A phenylalanine sits just beyond a short loop in the nucleotide exchange factor GrpE, an aromatic landmark on a site otherwise built from helices. GrpE is our target, and we approach it with a helical minibinder of 73 residues.

Here is the target sequence: MKKKMEKRILSDLEKMNVERKRAWKEYEKNYVKQRELDRLMDEGIKNFDELVFYIRETIKAANNLNLAARNSDNKLLYVESTAVRREFKILLNLILVGEEKEEEEKEDGMEVR

And here is the starting binder: MSPRVLAYFAPFMTPEERARVASASPEGQREILFRAGVRAIRRKHREFRRAVDLAISGLSPEQVAFLDRLARQ

A model of the two together, with the target as the first chain:
């Protein structure tokens, strides 16, 4: 393997490593809430209130990533964070409808409007 | 249980749960829905983290594996 080609390859790999570490730090900053959500998932989500909390916090995290993607012109991250936000909003609505607790009863009580 | 809710969450139910959900009590249906909801968010969250990880890195899975091997040195 030629030494001048090795030097170029190692330089390219080092640059990729720096960019990966920078991207990972940004990911971790936007994903700090996800570590707390992972802990909740590991401990066991115990009821609908915790399930709803998890979903809402994930939507917030996806919003933060969506903004970061726009600010960095990262199309793939923008597409993925948009998809997650939409998927979890649908999930939230259907969980709330399926729970059919005070929220539907309150809507019926306030109804007619 | 709403047909839309059932259709959405059925893939996250066990075969036993799917067979019982129509005849279960309201409490039984809510418990089945809750378990399916937890399974749904676990799968979707895992998929999301993997996709975001790749998108942030700008690297292929093969490149990430290569860098991880270098970091071990």

Every verdict on binding comes from a prediction about the interface, and the structures too are computed, not measured.

Our landmark is target F48, and at the outset the binder's third helix lies against it and runs on across the neighboring helices. Each step makes a few replacements in the parent sequence, meaning the best design so far. Replacements always refer to the binder.

We begin with V52→E + E62→D, and computed binding goes up. In helix 3, V52 only grazes target L65, whereas the glutamate lies against target Y31 and Q34, hydrogen-bonds to N30 and forms a salt bridge with R35. In helix 4, D62 just brushes target M5 and I9. The longer reach at position 52 plausibly helps, though the replacements are not tested apart. Both carry forward.

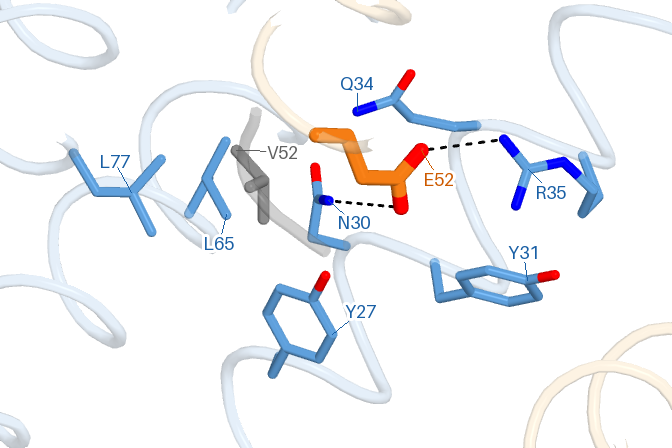
V52→E, with the old side chain gray, the new one orange, and target residues including N30, Y31, Q34 and R35 blue. Here and below, any dashes link polar atoms that lie close in one sampled model; the text counts only contacts that most of the models share.

Next comes R4→W + F34→R + F48→Y, which scores far below the parent sequence. Binder F34 nestles against the target's I45–N47 loop, F48 and L51. Arginine hydrogen-bonds to the loop's backbone but loses L51, and its charge may suit this greasy patch poorly. Binder W4 loosens the contact with target L94, while Y48 gains hydrogen bonds to target N30 and the A61 backbone but leaves T58. We keep none of these.

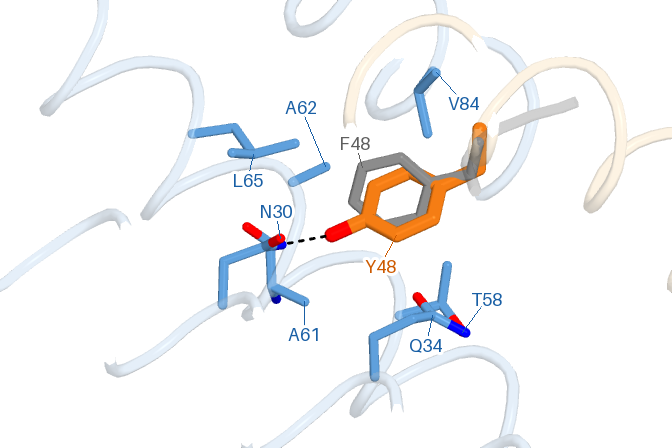
Binder F48→Y among target N30, Q34, T58, A61 and V84.

With R4→Q + F48→Q + E52→F, the design is predicted to bind better. Binder Q48 gives up target A61, A62 and L65, keeps T58 and V84, and hydrogen-bonds to Q34. Binder F52 trades the glutamate's polar bonds for a ring laid against target N30, Y31 and Q34, and Q4 hardly reaches target L94. Perhaps an amide partner and a broad ring together suit the surface around target Q34. This becomes the parent sequence.

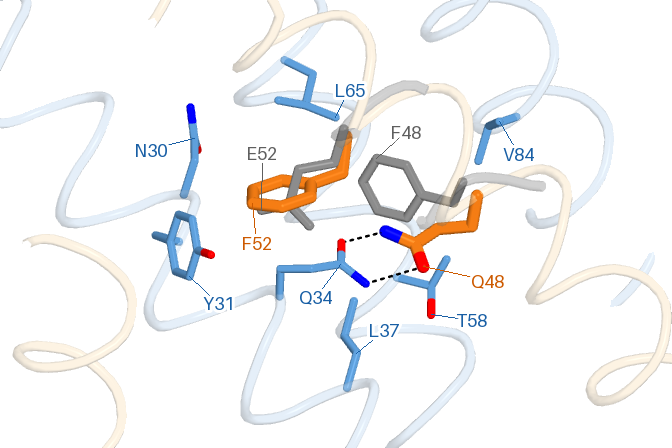
Binder F48→Q + E52→F beside target N30, Y31, Q34, T58 and V84.

Now take S2→A + R42→L. The pair underperforms in silico and is dropped. Position 2 still skims target V97, and position 42, in helix 3, still rests on target M41. Binder R72 even moves away from the like-charged target R35, so the contacts do not explain the loss.

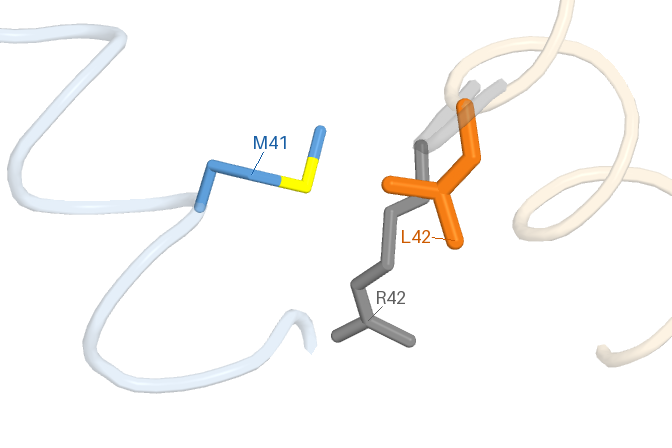
R42→L next to target M41.

For R30→Q + Q48→F + Q63→E, computed binding goes down sharply. In helix 3, position 30 exchanges its salt bridge with target E99 for a hydrogen bond to the G98 backbone. Phenylalanine at binder position 48 cannot hydrogen-bond to target Q34, while position 63 stays on target W24. Either lost polar link could matter, and the parent sequence stands.

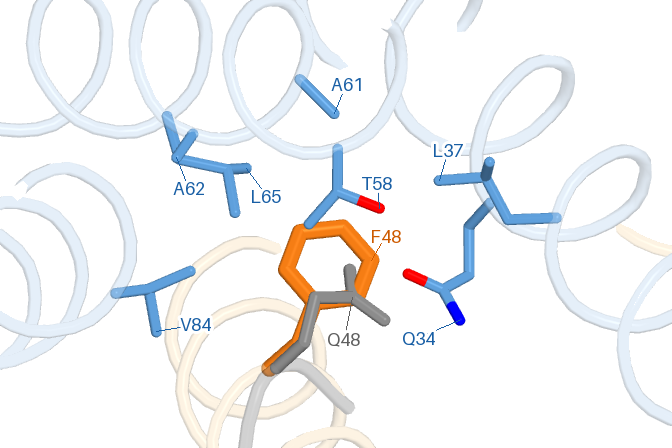
Binder Q48→F with target Q34, T58, A61 and V84.

The step S2→Y + F9→T + F66→W is predicted to bind much worse. In helix 1, F9 covers target L91, L94 and I95, where threonine makes no lasting contact. In helix 4, W66 keeps target E6, I9 and L10 but loses W24, and Y2 merely brushes target K101. The bridge from binder R30 to target E99 also goes. Lost hydrophobic cover is a likely cost, and nothing carries forward.

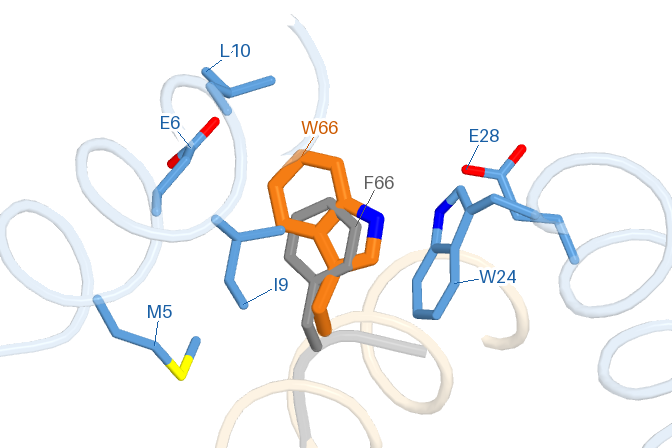
F66→W against target E6, I9, L10 and W24.

What about F34→M + R49→N + L59→A? It scores far below the parent sequence and is set aside. Beforehand, F34 holds the target loop, R49 pairs with target D38, and L59, in a binder loop, leans on target Y27. The variant cannot be placed reliably on GrpE, so we cannot say which contacts survive.

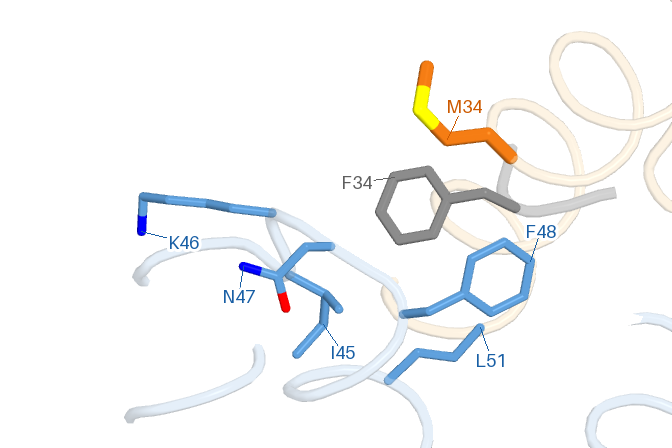
F34→M near target I45, F48 and L51, with the variant laid onto the earlier design's pose.

Then we have L54→I + V64→I, and computed binding goes down. In helix 3, I54 loses target E80 and only grazes L76. In helix 4, position 64 moves from target Y31 to R20, A23 and W24. The whole binder shifts, and its Q48 loses the hydrogen bond to target Q34. Even conservative replacements can apparently disturb the fit, and we keep neither.

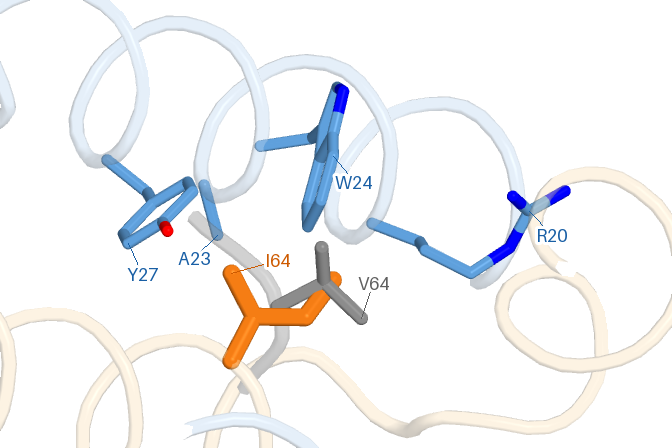
V64→I near target R20, A23 and W24, with the old binder laid onto the new pose.

The combination Q4→M + Q29→N + F66→S underperforms in silico. Binder M4 settles on target L94, and N29 reaches target E102. Serine, however, abandons the patch of target E6, I9, L10 and W24 that F66 covers, and binder H45 loses its hydrogen bond to target D38. The gains seem not to repay these losses, so the parent sequence stays.

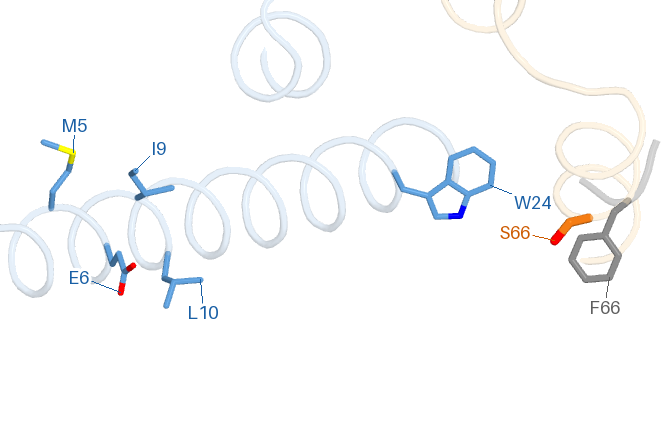
F66→S beside target E6, I9, L10 and W24.

With F34→M + L59→E + L70→I, the design is predicted to bind far worse and is discarded. The original side chains meet the target's loop, Y27 and E28, respectively. No trustworthy arrangement emerges for the variant. That has now happened with both designs carrying M34, which suggests the ring matters, although both also replace L59.

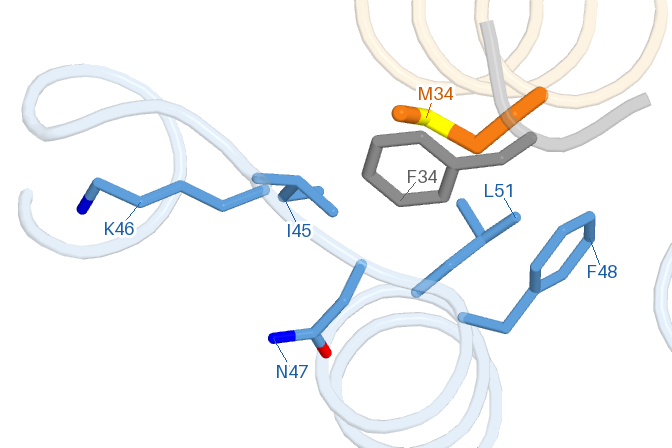
F34→M with target I45, K46, N47, F48 and L51.

We turn to R49→Q + A71→Y + R72→E, where computed binding falls steeply. Binder Q49 keeps a hydrogen bond to target D38 but forfeits the charge pairing. At the end of helix 4, Y71 touches target R35 and loses Y31 and V32, suggesting that bulk fits poorly there. Binder E72 removes a like charge near target R35 but finds no stable partner. The parent sequence is unchanged.

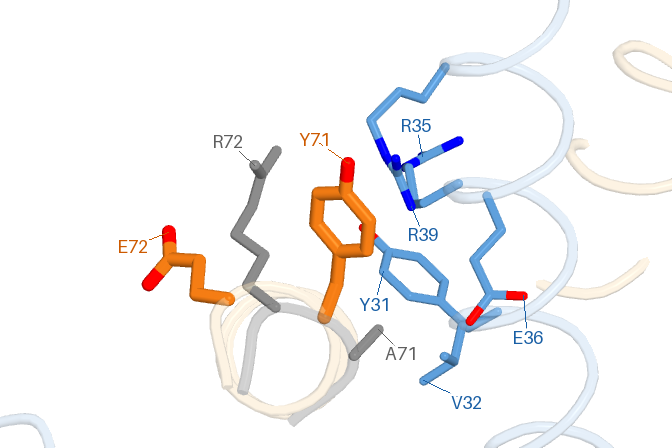
A71→Y + R72→E near target Y31, V32 and R35.

Now consider Q4→A + I41→A + K44→R, which outperforms the parent sequence in silico. In helix 3, I41 touches target M41, I45, L51, Y54 and I55, and alanine retains only Y54. Binder R44 keeps the salt bridge to target E87 and the contact with F88, and now also lies along E87. Position 4 remains marginal. Arginine may fit more snugly, or alanine may relieve crowding, but the contacts cannot settle that. All three carry forward.

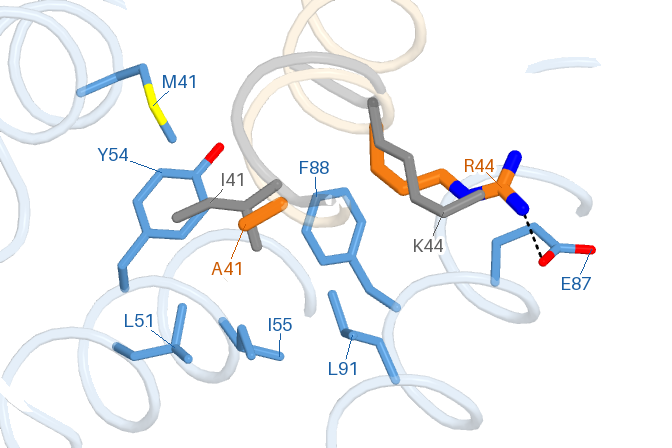
I41→A + K44→R among target M41, L51, Y54, E87 and F88.

The pair L54→I + A55→V scores below this parent sequence. Binder I54 keeps target L76, L77 and E80, and V55 adds target Y27 to its contact with L77. Nothing in those contacts accounts for the decline, and the pair is left behind.

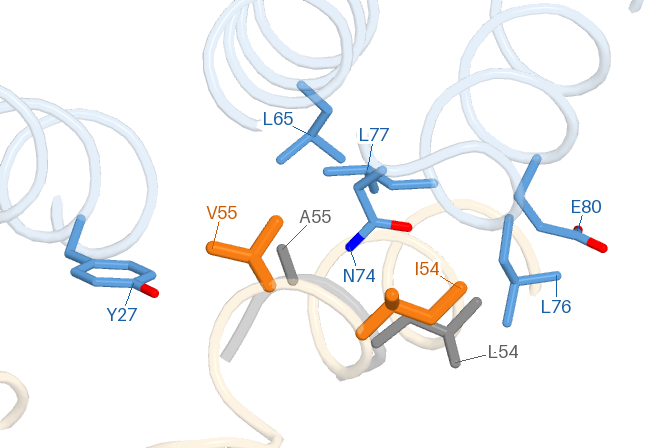
L54→I + A55→V facing target Y27, L76, L77 and E80.

After F34→L + A51→E + D68→E, computed binding goes down a long way. Binder L34 holds target N47 and F48 but lets go of I45, K46 and L51. Binder E68 keeps the bridge to target R35 but loses the hydrogen bond to Y31. Binder E51 actually gains contacts, including a hydrogen bond to the backbone of target S81. Poorer coverage of the loop is a plausible cause, and we retain the parent sequence.

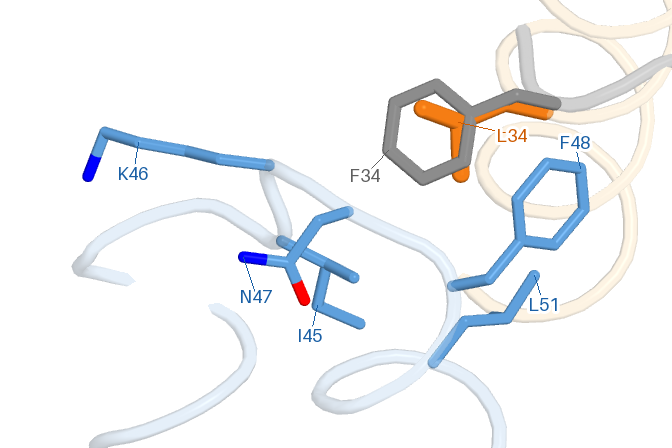
F34→L at target I45, K46, N47, F48 and L51.

Next is M1→F + R44→S, which underperforms heavily in silico. Position 1 loses only a faint touch on target K101. Serine at 44 still meets target F88 and hydrogen-bonds to E87, but the salt bridge is gone. A long, positive side chain therefore seems valuable here, and neither replacement stays.

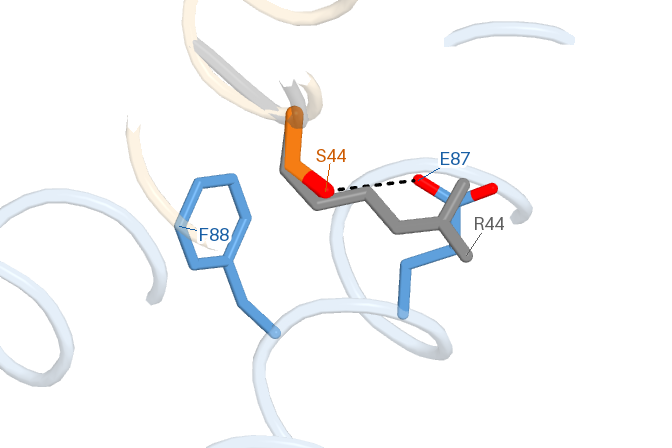
R44→S beside target E87 and F88.

The step E47→V + F52→Y + A71→M is predicted to bind worse. In helix 3, V47 sits more firmly on target V84, and Y52 keeps the phenylalanine's partners. Binder M71 holds target Y31 but loses V32 and R35, while D62 and V64 slip off target M5 and Y31. Bulk at 71 may again be unseating helix 4. We pass on this variant.

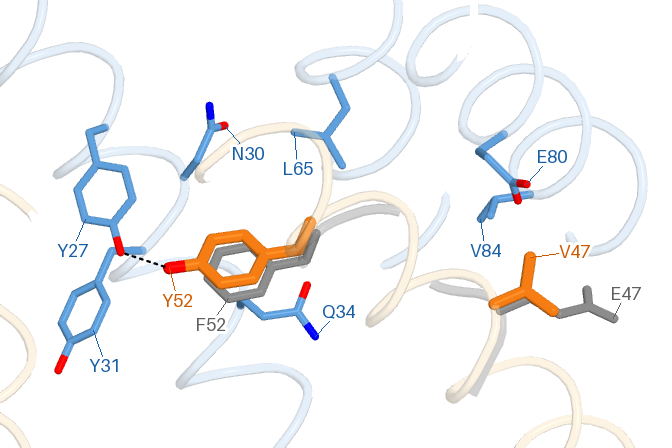
F52→Y + E47→V with target N30, Y31, Q34 and V84.

And A41→I + Q63→V + F66→W? This scores far below the parent sequence and is not kept. Binder I41 regains its broad contacts around target L51, but helix 4 suffers: V63 moves from target W24 to I9, and W66 scarcely reaches I9. Binder D68 loses its hydrogen bond to target Y31, and R69 its bridge to target E6. Tryptophan may be too large at 66, consistent with its earlier appearance.

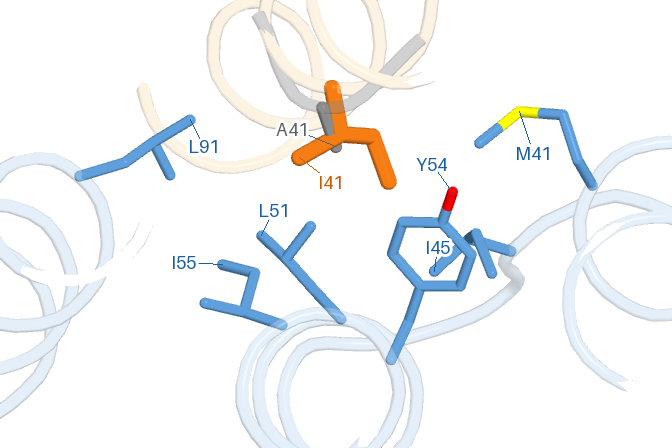
A41→I among target M41, I45, L51, Y54 and I55.

With R30→Y + E47→T + R49→E, computed binding drops greatly, and the parent sequence stands. Binder R30 and R49 normally pair with target E99 and D38, while E47 only skims target V84. The variant's placement is too uncertain to read contacts from, but removing one positive charge and reversing another would be expected to suit those acidic partners poorly.

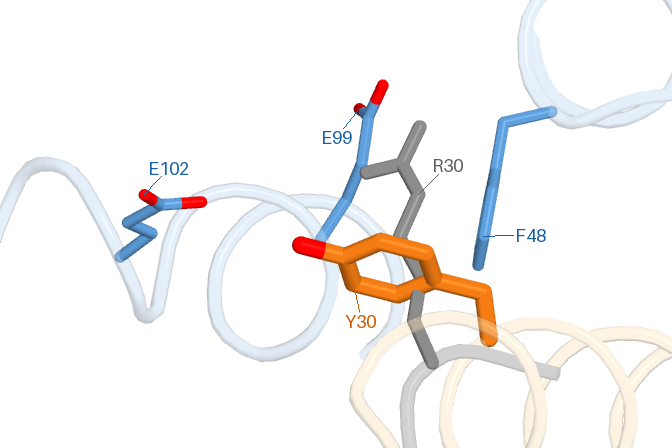
R30→Y near target F48, E99 and E102, with the variant laid onto the earlier design's pose.

The best design overall is thus the one produced by Q4→A + I41→A + K44→R. Relative to the start it carries R4→A + I41→A + K44→R + F48→Q + V52→F + E62→D, and it is predicted to bind far better, with a confidently modelled interface.

Here is its sequence: MSPAVLAYFAPFMTPEERARVASASPEGQREILFRAGVRAARRRHREQRRAFDLAISGLSPDQVAFLDRLARQ

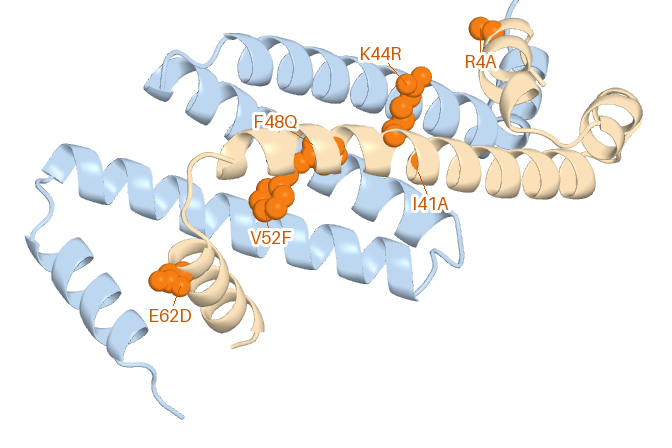
The whole final complex, with the target pale blue, the binder pale orange, and side chains that differ from the start as orange spheres.

So what does GrpE want? Because replacements always come in groups, each preference is an inference. The predictions favor phenylalanine at binder position 34, against the target loop and F48; at 52, against target Y31; and at 66, against target I9, L10 and W24. They also favor keeping binder F9 over target L91, L94 and I95, and L59 on target Y27.

Among the polar contacts, the predictions favor arginines at binder positions 30, 44 and 49, facing target E99, E87 and D38. Glutamine at 48 partners target Q34, and aspartate at 68 engages target Y31 and R35. Alanine is enough at binder positions 41 and 71.

The designs that fare worse in silico remove the ring at binder position 9 or 34, shrink or enlarge it at 66, take away the positive charges, put isoleucine at 54, or add bulk at 71. What the predictions favor is well-fitted rings on the hydrophobic patches, matched polar partners between them, and small side chains where the helices appear to come close.